Biochemist: The target is a DinB-like domain-containing protein from unclassified Chloroflexota.

Its sequence is: MTTRTAFLERLRARGRQTRERALTVVRDLTDEQLAWRPAPTAHSIAYTLWHLARTEDHFQNDVNGKGTVWTTGGFAEKWGYPEKGVGLGWEDERAASLPMPGKQRLLQYVESVFAQADAAADSLDEVKLNEKRYSTFFGYDAILGETLLGSITHGNRHLGEMEYIKGLQGMRGSATT

The starting minibinder is: GIIARAYADFLDVLKEYLGAEKYSALSDEKRRKLFRMLLRFFRFEGAYDKFLDHVANDREQARGAIRAFLEKTLD

Structural biologist: Every structure here is modeled, and every verdict on binding is a prediction from those models, not a measurement.

Biochemist: With the starting binder as the template, how does K33->R/F41->H/A47->V/E71->R fare?

Structural biologist: It ranks far worse. All four positions keep their partners and V47 also reaches target Y140, but binder F42 loses target F138. Putting a positive R71 beside target K84 may cause repulsion, though no single mutation is isolated.

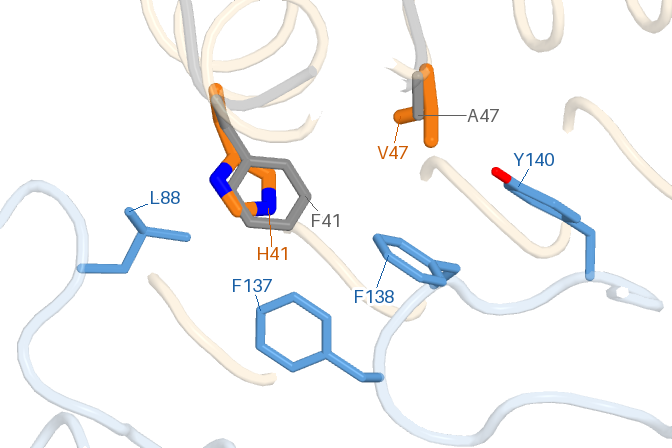
Binder F41->H/A47->V near target L88, F137, F138 and Y140, with old side chains gray, new ones orange and target residues blue. The close-ups each come from a single predicted structure, whose polar contacts are dashed; the discussion ignores those that don't recur across predictions.

Biochemist: What about F42->D/A65->M/F69->N/E71->V?

Structural biologist: That mutant underperforms in silico. In the template, F42 rests against target F138 and Y140, and F69 against target L88. Their polar replacements find no lasting partner, so lost hydrophobic contact is a plausible cause. Binder M65 and V71 preserve the earlier contacts.

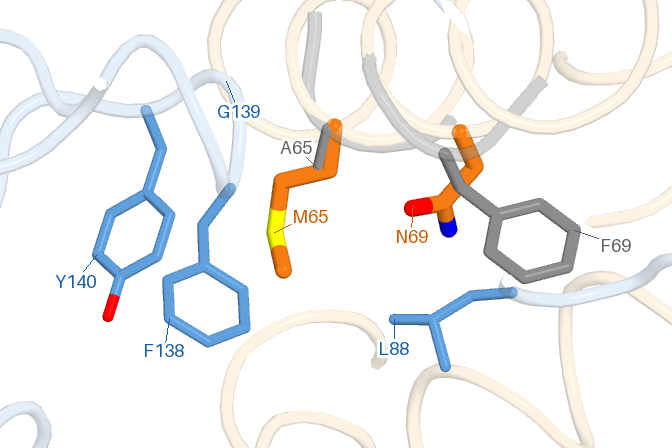
Binder A65->M/F69->N with target L88, F138, G139 and Y140.

Biochemist: And A47->G/A65->G/A68->H/T73->E?

Structural biologist: The calculation strongly disfavors it. Binder H68 gains hydrogen bonds to the target backbone at T136 and F137, and position 73 moves from target L88 and G89 toward G85 and V86. The glycines, however, give up the alanines' packing against target F138 and Y140 and the backbone bond to G139. Glycine may also loosen the binder's helices.

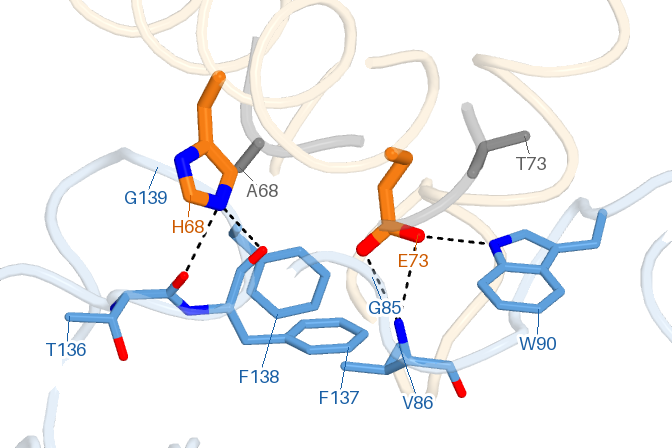
Binder T73->E/A68->H with target G85, V86, W90 and T136 through G139.

Biochemist: How does D9->E/A20->P/K50->E/K72->M compare?

Structural biologist: It ranks about level with the template, which stays. Binder positions 9 and 20 have no stable target contact, and E50 still meets target Y140. M72 holds target V86 and F137 but releases L88, while binder Q61 loses its hydrogen bonds to target D141.

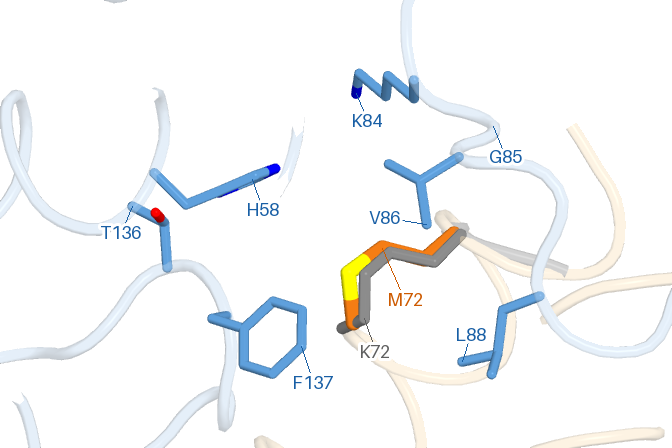
Binder K72->M beside target V86, L88 and F137.

Biochemist: What does K30->E do alone?

Structural biologist: The ranking hardly moves, so it is not kept. Neither side chain at this helix 3 position engages the target, which probably explains why the charge can be reversed.

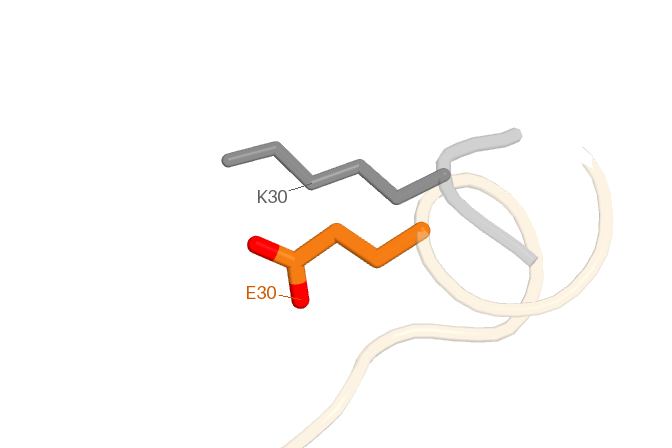
Binder K30->E, with no target residue near enough to draw.

Biochemist: What happens with F44->N/Q61->V/F69->D/D75->W?

Structural biologist: It scores far below the template. V61 cannot form glutamine's hydrogen bonds to target D141, and D69 lets go of target L88. W75 trades hydrogen bonds to the target's E83 to G85 backbone for packing against P82, R94 and L98. The whole binder shifts, perhaps because several anchors go at once.

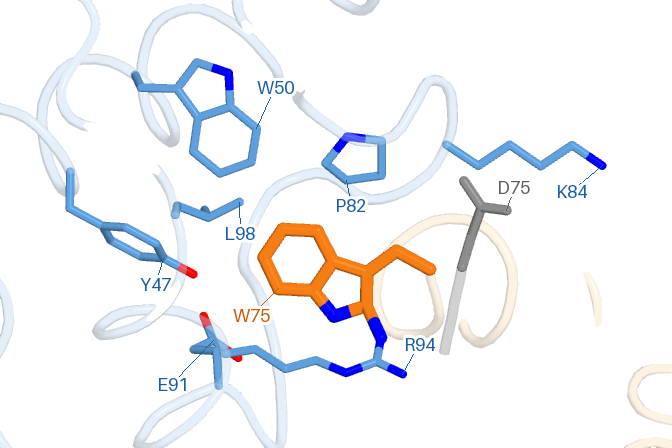
Binder D75->W near target P82, K84, R94 and L98.

Biochemist: And M37->L/F44->E/Q61->R/E71->Q?

Structural biologist: This one ranks worse. R61 replaces the hydrogen bonds to target D141 with a salt bridge, while L37 and Q71 keep their partners. E44 no longer lies against target R157, though its backbone bond remains, and binder T73 loses its bond to target L88. Which change matters is unclear.

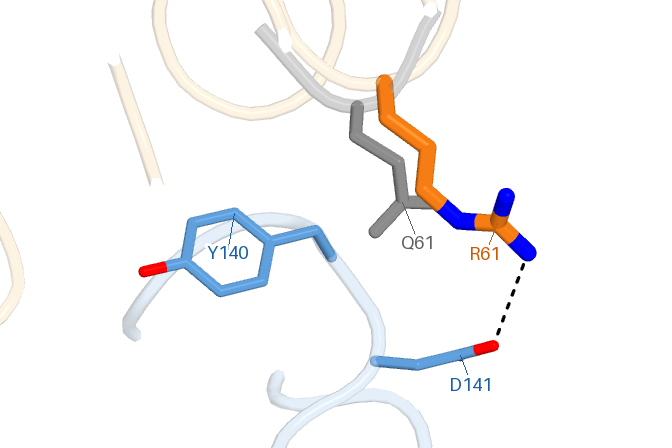
Binder Q61->R beside target Y140 and D141.

Biochemist: Where does F41->M/A65->M/E71->D/T73->L land?

Structural biologist: It scores about even with the template and is not adopted. D71 keeps the negative charge and forms a salt bridge with target K84, and M65 retains the backbone bond to target G139. Meanwhile M41 loses target F137, and L73 loses target L88 and G89. Gains and losses may cancel.

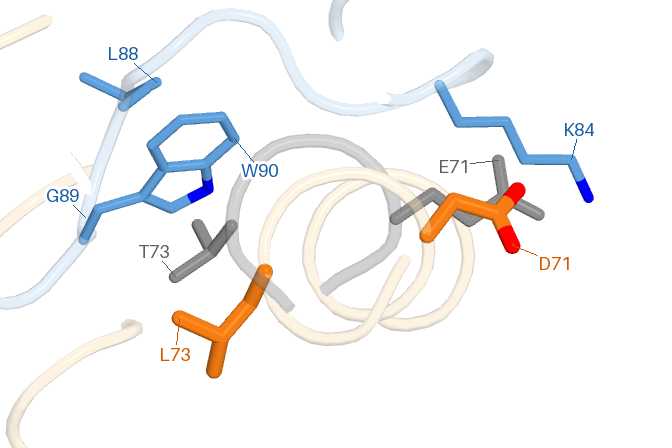
Binder T73->L/E71->D with target K84, L88, G89 and W90.

Biochemist: What about F41->I/A47->I/Q61->F/E71->V?

Structural biologist: It is computed to be highly unfavorable. The original residues touch target L88, F137, F138, Y140, D141 and K84, but the mutant cannot be placed reliably, so there are no new contacts to explain the result.

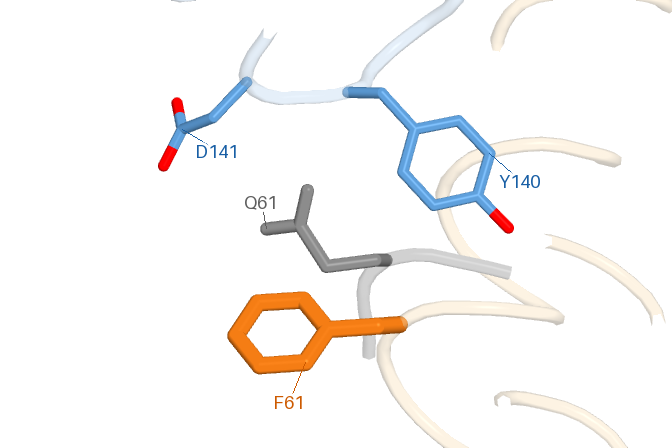
Binder Q61->F with target Y140 and D141.

Biochemist: How does K72->F do by itself?

Structural biologist: It ranks about the same, so lysine stays. The ring in helix 5 covers target V86, L88 and F137, as lysine does, and adds H58 while giving up a hydrogen bond to the F137 backbone. Together with the methionine mutant, this suggests the positive charge is dispensable.

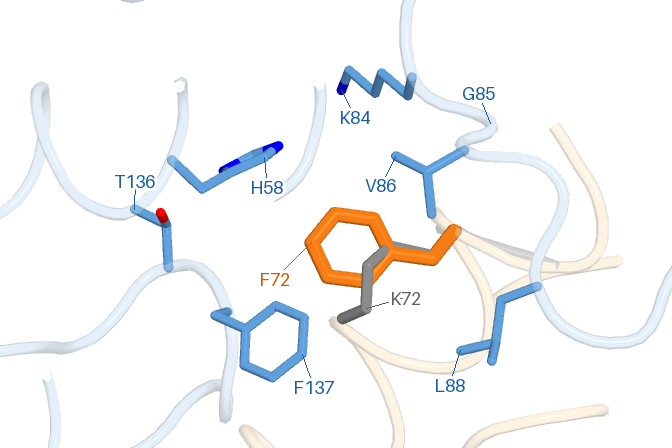
Binder K72->F among target H58, V86, L88 and F137.

Biochemist: And F44->Q by itself?

Structural biologist: That mutant outperforms the template in silico and replaces it. F44, in binder helix 3, leans on target R157 and bonds to it through the backbone, whereas Q44 only grazes it. The contacts do not explain the gain, although a polar side chain might suit this charged neighborhood better.

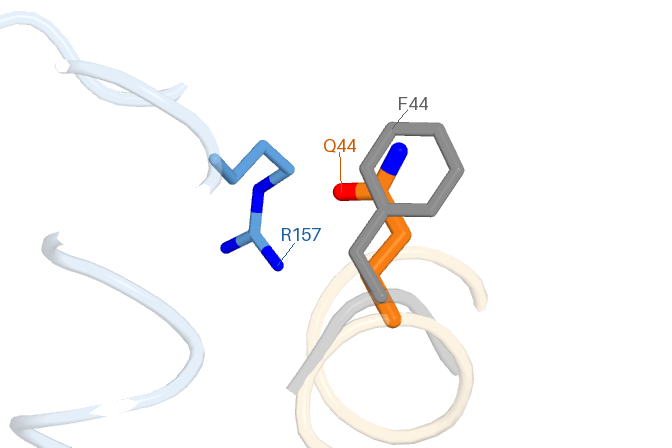
Binder F44->Q beside target R157.

Biochemist: On that template, what does M37->K/A68->K/K72->F/D75->N do?

Structural biologist: The calculation favors it, and all four mutations carry forward. K37 adds a hydrogen bond to the target's G89 backbone and a salt bridge to E91. K68 stretches along target T136, F138 and G139, which alanine scarcely reaches. F72 adds target L88 to the packing lysine makes in this template, while N75 keeps only its backbone bond to target R94. The new lysines are plausible contributors, but neither is isolated.

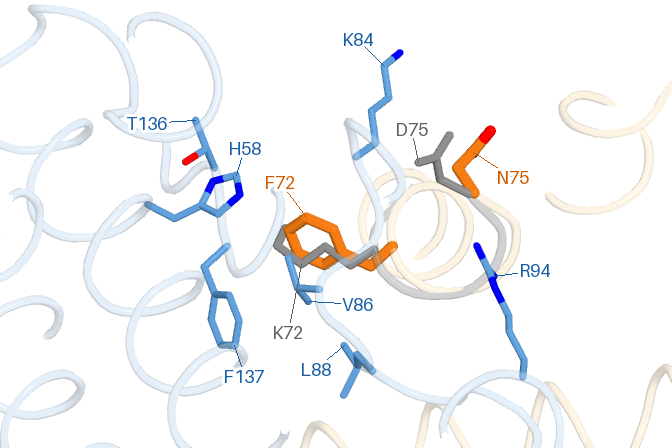
Binder K72->F/D75->N with target H58, K84, V86, L88, R94 and F137.

Biochemist: How does H54->I/K68->Y/F72->N/T73->W fare?

Structural biologist: It ranks far below the template. N72 abandons the patch around target H58, V86 and F137, and W73 moves in. Y68 reaches target Y134, and I54 stays on target Y140. Binder Q61, A65 and F69 lose contacts with target Y140, G139 and L88 respectively, suggesting that helix 5 sits less well.

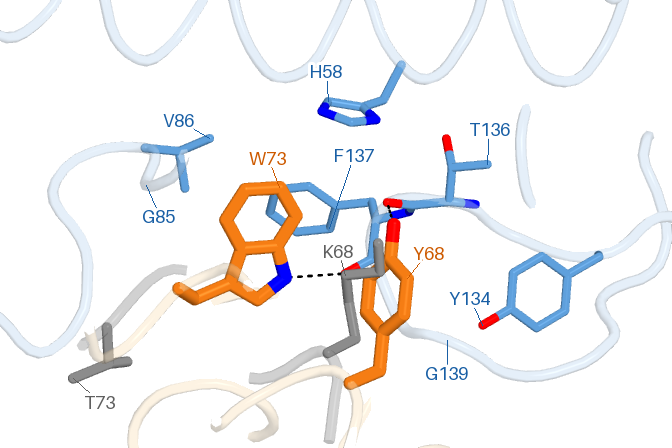
Binder T73->W/K68->Y with target H58, V86, Y134, T136 and F137.

Biochemist: What about A20->P/F41->H/A47->V/H54->L?

Structural biologist: It scores above the template and takes its place. H41 keeps target L88 and F137 but drops F138. In helix 4, V47 and L54 offer aliphatic surfaces to target F138 and Y140, and P20 has no lasting target contact. None gains a partner, so a snugger fit against those rings is only a guess. F41->H/A47->V also appears in the strongly disfavored first mutant, so the surrounding mutations evidently matter.

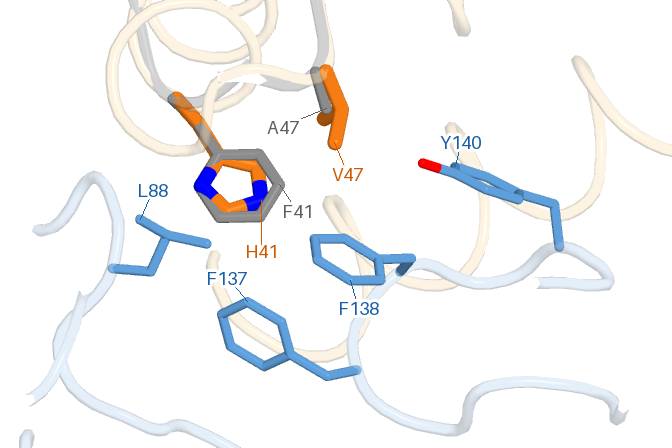
Binder F41->H/A47->V with target L88, F137, F138 and Y140.

Biochemist: And K37->S/H41->Y/K68->F/E71->W?

Structural biologist: It underperforms badly in silico. No trustworthy bound arrangement emerges, so any reason is tentative, but the mutations remove the side chains that form salt bridges with target E91 and K84 and add considerable aromatic bulk.

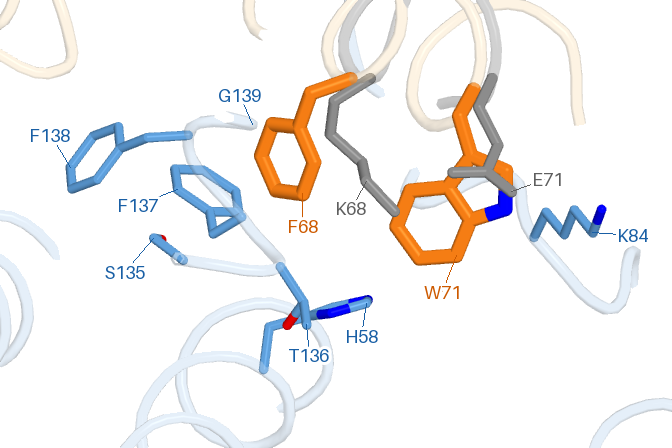
Binder K68->F/E71->W, laid onto the template's pose, near target K84 and S135 through G139.

Biochemist: What does T73->S do?

Structural biologist: It is computed to be roughly neutral, and threonine remains. Serine preserves the contact with target G89 and the backbone bond to R94, but loses the bond to L88. New contacts from binder K37 to target W90 and binder F69 to target G89 may compensate.

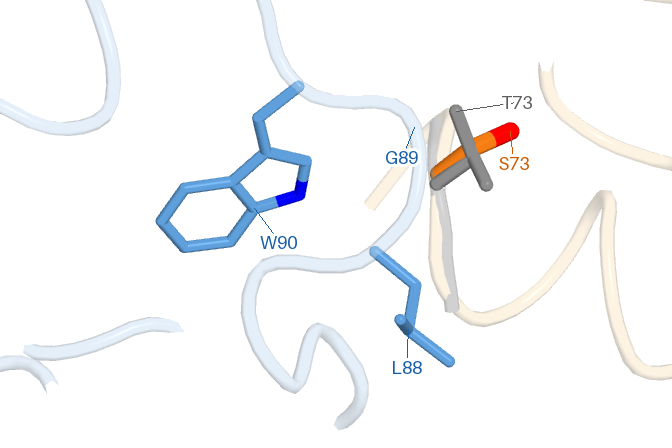
Binder T73->S near target L88, G89 and W90.

Biochemist: How does K68->Y compare?

Structural biologist: It ranks far worse. Tyrosine keeps target T136 and G139 but exchanges F138 for Y134. Elsewhere, binder H41 and E45 come away from target F137, and binder Q61 from target Y140. A rigid ring may disturb the seating where flexible lysine adapts, consistent with the disfavored mutants carrying histidine or phenylalanine here.

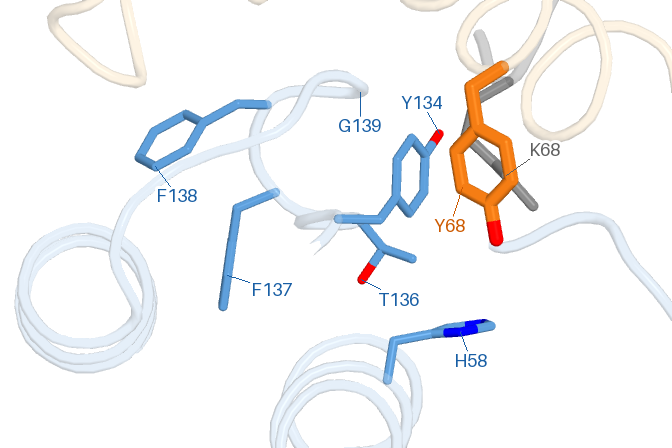
Binder K68->Y with target Y134, T136, F137, F138 and G139.

Biochemist: Which design comes out best overall?

Structural biologist: The one carrying A20->P/M37->K/F41->H/F44->Q/A47->V/H54->L/A68->K/K72->F/D75->N. It ranks far better than the start, and its interface is predicted with confidence.

Its sequence is: GIIARAYADFLDVLKEYLGPEKYSALSDEKRRKLFRKLLRHFRQEGVYDKFLDLVANDREQARGAIRKFLEFTLN

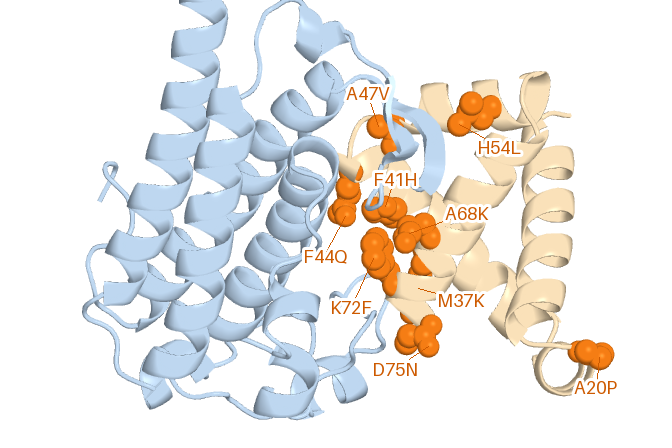
The final complex, with the target pale blue, the binder pale orange and side chains that differ from the start as orange spheres.

Biochemist: So what does this target want from a binder?

Structural biologist: The predictions favor mostly nonpolar cover for two target stretches, V86 to G89 and F137 to Y140. Binder H41 and F72 span both, F69 covers target L88, and V47 and L54 meet the rings of target F138 and Y140. Binder A65 adds a backbone bond to target G139. Position 72 accepts a long or aromatic side chain, and position 73 takes serine about as well as threonine.

Around that core, the favored design has complementary polar groups. Binder K33 and K37 pair with target E91, binder E45 with target R157, and binder E71 with target K84, while binder Q61 bonds to the target's D141 backbone. The clearest evidence comes from single mutations, which favor glutamine over phenylalanine at binder position 44 and lysine far over tyrosine at 68.

The calculations therefore argue against an aromatic ring at 68. Less firmly, because these mutations come in groups, they disfavor small polar residues in place of F42 or F69, glycine at 47 and 65, replacing Q61, and losing the negative charge at 71.